Side-chain chemistry of a nanobody against a PTS EIIA domain

A binder at this site must cover nonpolar side chains while accommodating the charged groups among them, which are costly to separate from water. The site belongs to a PTS EIIA type-2 domain-containing protein from Silvanigrellaceae, and the binder is a 120-residue nanobody.

Target sequence: MTIQIIRNLIKNQSASLFLESDSKENILKEIAEKISVSKKNHDKVEIFTGLKERETKASTGVEFGIAIPHTFISKINETELFLFLSKKGVEFDSFDHEPTKLFFVILSPKYPKTPKISKLNIMANICRSMRIETLRKRILSANNLEEILLYLENS

Starting nanobody: QVQLVESGGGMVQPGGSLRLSCAASGFTFRDFAMSWVRRAPGKGPEWVSTISQLTGRKSYADSVKGRFTISRDNAKNTLYLQMNSLKPEDTALYYCATGFGKSPEGLDHWGQGTQVTVSS

Here is the predicted structure of the unmutated complex.
Amino acid sequence: MTIQIIRNLIKNQSASLFLESDSKENILKEIAEKISVSKKNHDKVEIFTGLKERETKASTGVEFGIAIPHTFISKINETELFLFLSKKGVEFDSFDHEPTKLFFVILSPKYPKTPKISKLNIMANICRSMRIETLRKRILSANNLEEILLYLENS
Amino acid sequence: QVQLVESGGGMVQPGGSLRLSCAASGFTFRDFAMSWVRRAPGKGPEWVSTISQLTGRKSYADSVKGRFTISRDNAKNTLYLQMNSLKPEDTALYYCATGFGKSPEGLDHWGQGTQVTVSS
């Protein structure tokens, strides 16, 4: 079971879980700000610009209220994953046209280093985990990251 | 290494049918949305169809609705496009690609393409 990869990548996230923005651009800006505040060497302008540029090419909104925004940034050596929730949801141009509430944000090293876990592997694990309806629904109604970590552990 | 290899193209008369296949390797096929994109002579890429990874939801360009059917076989890591009632304007190089969206520029990995020619 590969769900433990997601848990292990987010278990030490200090960025605040909940998002308040009500638009696609503003929620990407809020995500970039929260990551930048929480981690050294994470520039909010680089993160926001990268997420926005990638999103402009094609939406990263999947289905079931899930999106996987992702980009490359310069000052990291390993692929990183952050998890955020929007209780009210935001229009994110998803494939099923549903508002997005759950954001899996992947930041990858800009230089071609060999990260221990690839972006494609993380994306596959996210989709595999979100195919489990009971897990998805529990995460969507979670009150804090610790509850989410427990749900991921017990899956 | 992600690899996408299309096949099944050829020449066909108007009104005919073809079935395209795309063999995928180097990634967990079932966990990714898959798309067909085509490039007609002298034109830029045009999105044709997408099938989602979570529910198998299908979407089509207006120009092919009712004539083309996208499908996937996750056990065989293969994407399909059934093309019926083909028209001369369907003549194009058809590509398999990973990802969603009506903008071909956002699709991450592309195959080499297979030629479909519809003429008398």

Numbering is sequential along each chain and follows no antibody scheme. All structures and outcomes are computed rather than measured, with the effect of each change inferred from a predicted interface. Each round applies its edits to the current lead, the best nanobody so far.

Round 1. R57L replaces a CDR2 arginine that rests against target F95 and D96. Against the starting design, the predicted advantage goes to the variant, which becomes the current lead. Leucine keeps the same neighbours, and binder T55 adds a backbone hydrogen bond to target E63. A compact nonpolar side chain may suit the F95 ring better than a long, charged one.

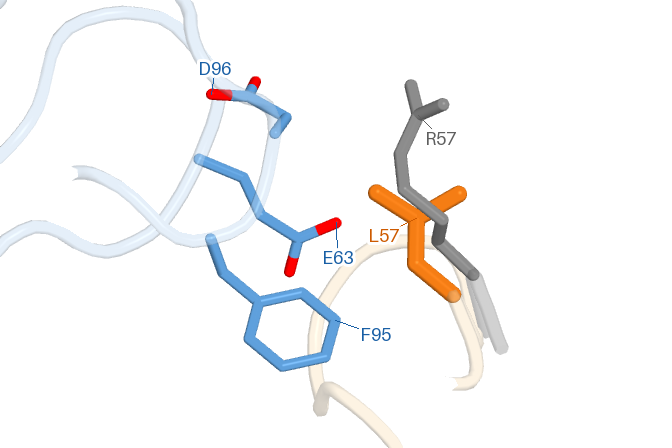
R57L with target E63, F95 and D96; close-ups show the old side chain in gray, the new one in orange and target residues in blue. Only one of the repeated predictions is pictured each time, with dashes for its possible hydrogen bonds; the text counts only contacts that most of the models share.

Round 2. R30I, Q53L and L57R come together. Binder R30 hydrogen-bonds through its backbone to target R131, despite their like charges. Binder Q53 touches target C127, and L57 meets target F95 and D96. My read of the prediction is a large loss in affinity, so the current lead stays. L53 reaches target V62, but the restored R57 only grazes F95 and D96, and binder L54 loses R131. Undoing round 1 plausibly contributes, though the edits cannot be separated.

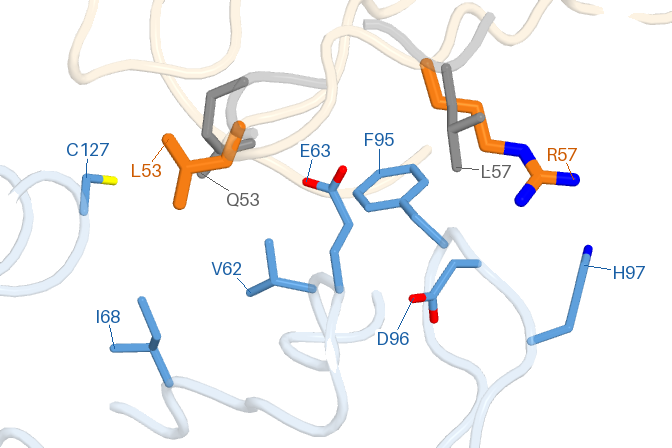
Q53L and L57R with target V62, E63, I68, F95, D96, H97 and C127.

Round 3. T50Y enlarges a CDR2 residue lying against target F95. It yields a binder predicted to grip more firmly than the current lead, and it is carried forward. Tyrosine keeps that contact and hydrogen-bonds to the F95 backbone, while binder F100 gains target H70. The longer reach of the tyrosine hydroxyl probably helps.

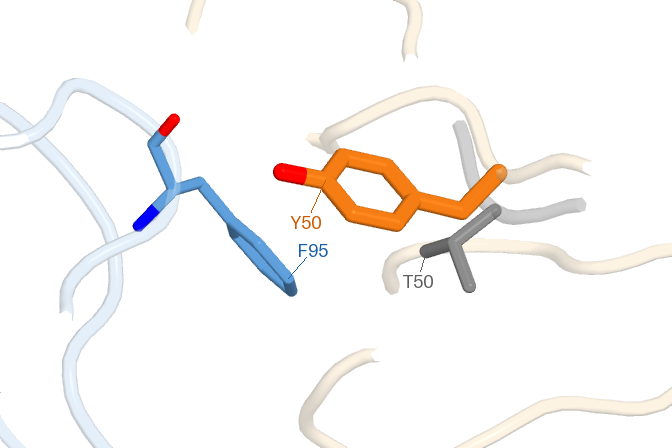
T50Y with target F95.

Round 4. T28I in CDR1 accompanies F100N and G101A in CDR3. F100 nestles among target T60, V62, I68, H70 and M123. T28 skims target A124 and R128, and G101 skims target A58, S59 and F95. Predicted binding deteriorates sharply versus the current lead, and the edits are dropped. I28 settles against target A124, but N100 trades the ring's neighbours for target F95, and A101 has no stable partner. Emptying a largely nonpolar pocket is a likely cause, although this round does not isolate it.

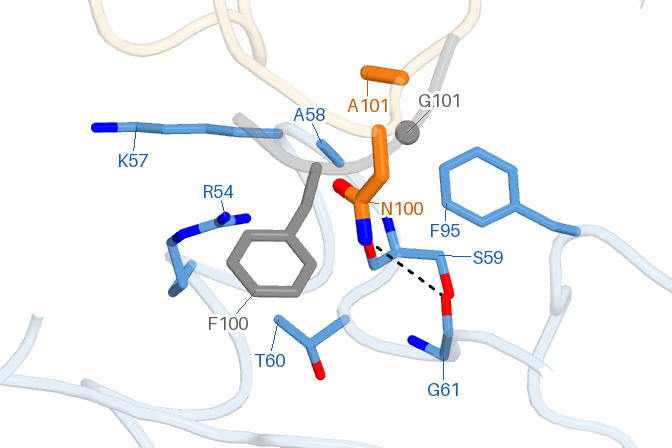
F100N and G101A with target R54, K57, A58, S59, T60, G61 and F95.

Round 5. F27V in CDR1 joins K102H and S103V in CDR3. F27 brushes target L120, K102 has no lasting contact, and S103 hydrogen-bonds to the backbone of target K57. The predicted advantage stays with the current lead, by a wide margin. Neither V27 nor H102 engages the target steadily, and V103 touches target A58 but lacks serine's hydroxyl. The lost hydrogen bond may matter, as may any support F27 gives its own loop.

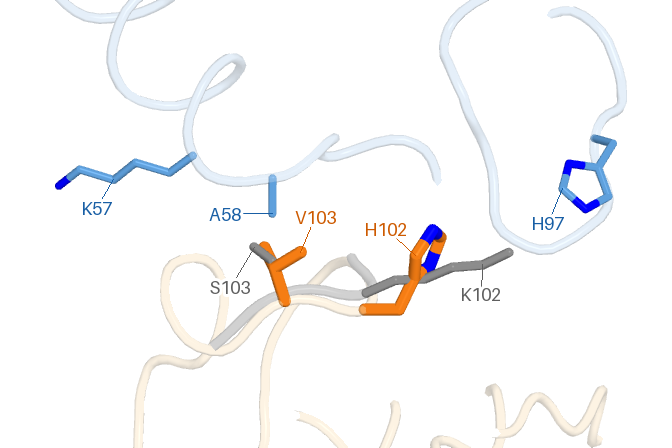
S103V and K102H with target K57, A58 and H97.

Round 6. D31T, L57Q and G106L alter all three CDRs. D31 forms salt bridges with target R128 and R131 and touches A124 and C127. L57 here meets target E63 and D96, while G106 lies at the edge of target R54, K57 and A58. I read the prediction as a steep loss in affinity, and nothing is kept. The variant cannot be placed reliably on the target, so there are no contacts to explain the result.

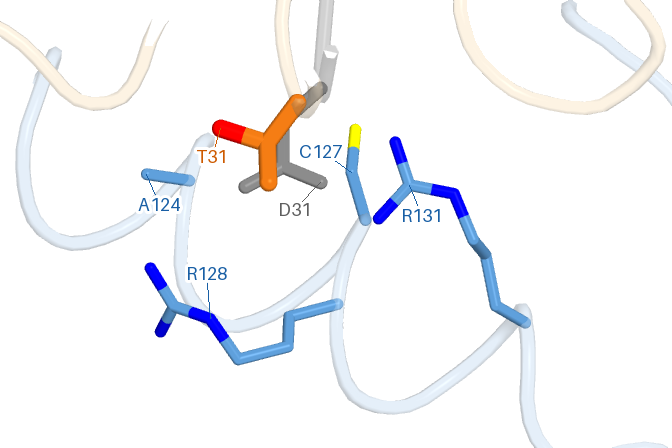
D31T with target A124, C127, R128 and R131.

Round 7. T55S removes a methyl group from a CDR2 residue that hydrogen-bonds to target E63 and leans on F64. The resulting binder is expected to hold about as firmly as the current lead, which remains. Serine preserves these interactions, suggesting that the methyl adds little.

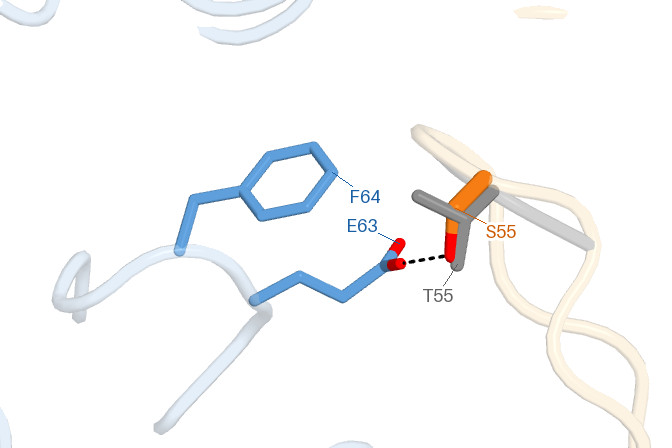
T55S with target E63 and F64.

Round 8. T28A, Y50T and K102M are combined. T28 is marginally in touch with target A124 and R128, Y50 contacts target F95 and bonds to its backbone, and K102 has no steady partner. Modelled binding improves over the current lead, and all three edits are carried forward. A28 remains peripheral, T50 touches F95 without the hydrogen bond, and M102 now also lies against F95. This new nonpolar contact may outweigh the loss of tyrosine, but no single edit can be credited.

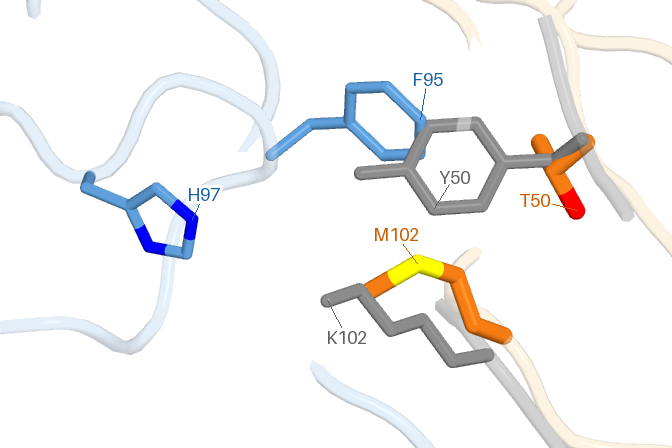
Y50T and K102M with target F95 and H97.

Round 9. F100M replaces the CDR3 ring seated among target T60, V62, I68, H70 and M123. Against the current lead, predicted binding is a tie, and F100 stays. Methionine retains T60 and I68 and makes a backbone hydrogen bond to target R54, while binder G106 loses its own bond to R54. A flexible nonpolar chain seems an adequate substitute for the ring.

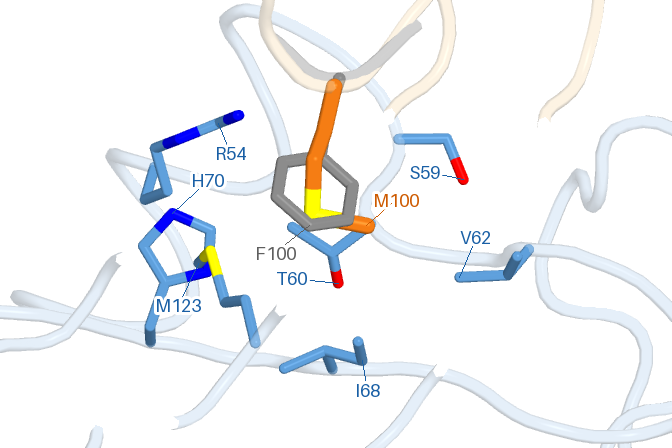
F100M with target R54, S59, T60, V62, I68, H70 and M123.

Round 10. L54N changes a CDR2 leucine surrounded by target V62, E63, F64, C127 and R131. My read is a loss in predicted affinity, so leucine is retained. Asparagine adds hydrogen bonds to E63 and R131 but gives up V62 and C127. Binder R30 and Q53 also lose their backbone bonds to R131. The new polar interactions apparently fail to repay those losses and the cost of dehydrating an amide.

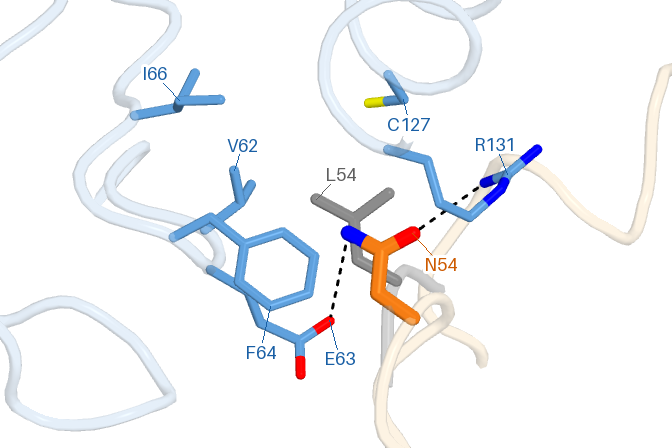
L54N with target V62, E63, F64, I66, C127 and R131.

Round 11. F100Y adds a hydroxyl to the ring that contacts target T60, V62, I68, H70 and M123. This gives a binder modelled to grip less firmly than the current lead, and it is set aside. Tyrosine touches only target V62 and F95, and binder M102, E105 and G106 each lose a contact. Since methionine is tolerated, the pocket probably objects to the added length or the polar tip, which may displace CDR3.

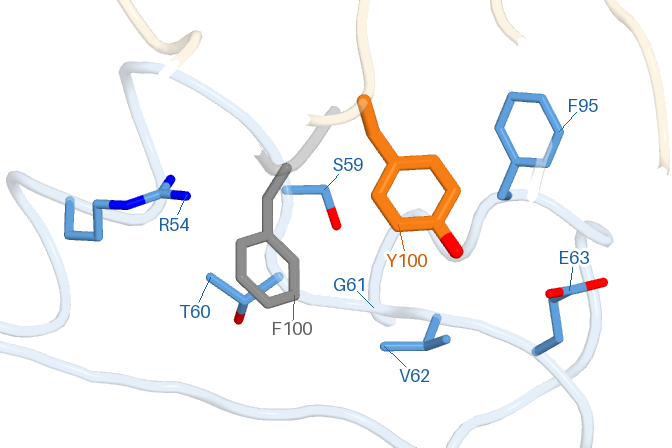
F100Y with target R54, S59, T60, G61, V62, E63 and F95.

Round 12. T50S trims the CDR2 threonine beside target F95. Computed binding holds steady versus the current lead, which is kept. Serine still touches F95, so threonine's methyl appears dispensable, even though binder T55 and G106 each lose an interaction.

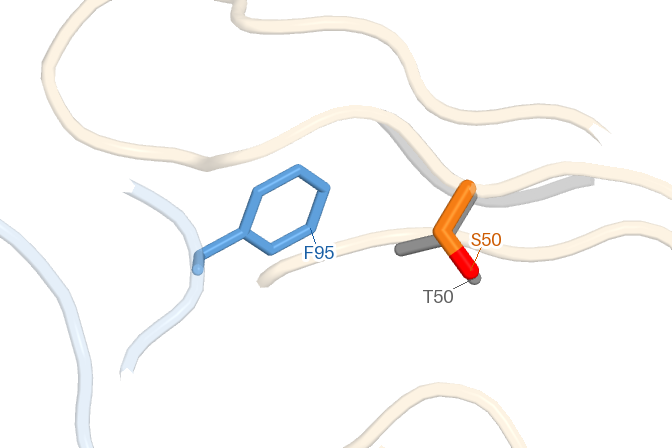
T50S with target F95.

Round 13. M102L puts a branched side chain where the CDR3 methionine meets target F95. The predicted contest with the current lead is a draw, and methionine stays. Leucine covers the same ring, suggesting that either nonpolar shape serves.

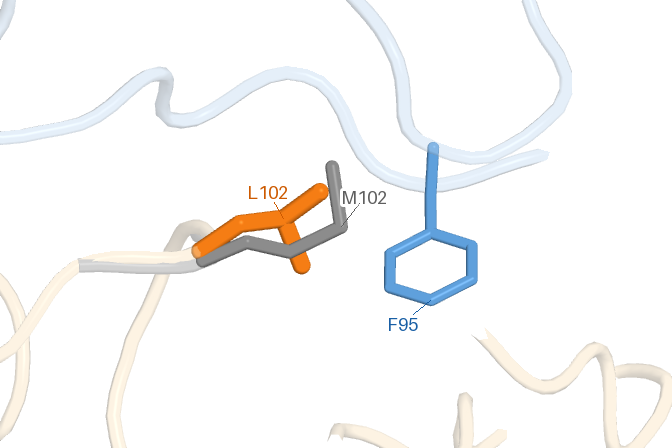
M102L with target F95.

Round 14. L57I and S59G in CDR2 come with G106S in CDR3. Binder L57 contacts target F95 and D96, binder S59 contacts F95, and the G106 backbone bonds to target R54. The prediction reads as a large drop in affinity, leaving the current lead in place. I57 keeps leucine's partners and adds target E63, but G59 disengages, and S106 exchanges the R54 bond for contact with target K57. Adding one glycine and removing another may disturb the loops, though no edit is tested alone.

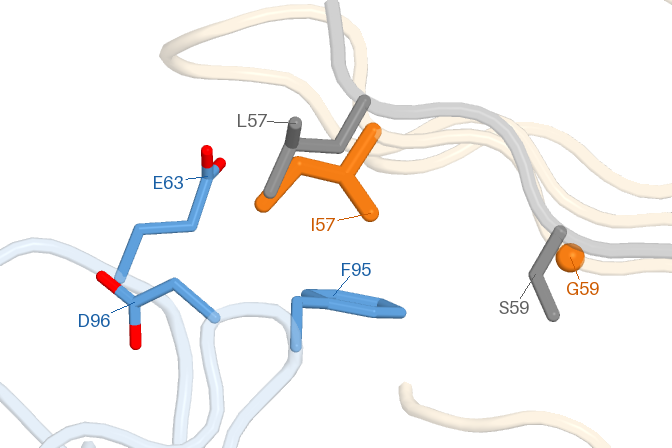
L57I and S59G with target E63, F95 and D96.

Round 15. D31F replaces the CDR1 aspartate that pairs with target R128 and R131 and touches A124 and C127. The variant is predicted to grip about as firmly as the current lead and is not adopted. Phenylalanine lies against the same residues, so its broad surface may compensate for the salt bridges, which often contribute modestly when exposed to water.

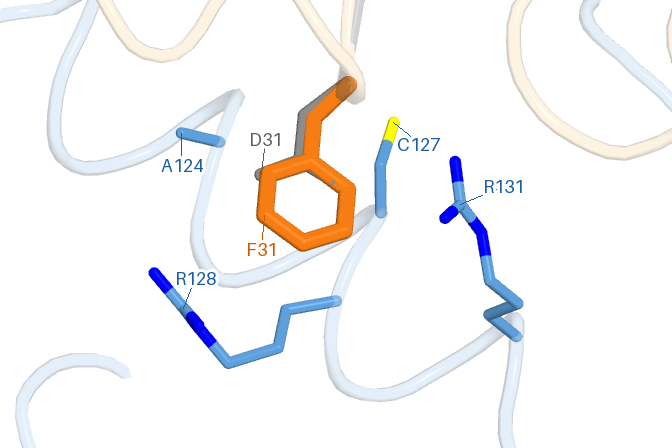
D31F with target A124, C127, R128 and R131.

The best design overall is the round 8 variant, predicted to bind far better than the start and modelled with a confident interface. It carries T28A, R57L and K102M, with position 50 back at threonine.

Final nanobody: QVQLVESGGGMVQPGGSLRLSCAASGFAFRDFAMSWVRRAPGKGPEWVSTISQLTGLKSYADSVKGRFTISRDNAKNTLYLQMNSLKPEDTALYYCATGFGMSPEGLDHWGQGTQVTVSS

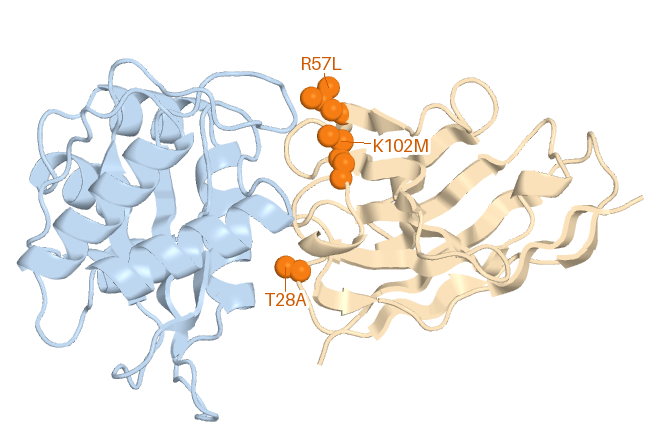
The final complex, with the target in pale blue, the binder in pale orange and side chains that differ from the start as orange spheres.

The predictions favor nonpolar cover around target F95, with leucine at binder position 57 and methionine or leucine at 102. Binder position 50 accepts threonine or serine, and tyrosine is favored in the one background where it is tested. Position 54 prefers leucine to asparagine, and position 100 suits phenylalanine or methionine reaching toward target T60 and I68.

Beside the charged groups, threonine or serine at binder position 55 serves target E63, while position 31 can meet target R128 and R131 with aspartate or phenylalanine. Binder S59, S103 and G106 are prudent to keep, although that evidence comes only from combined edits. The clearest thing to avoid is a new polar group at binder position 54 or 100, even one that offers extra hydrogen bonds.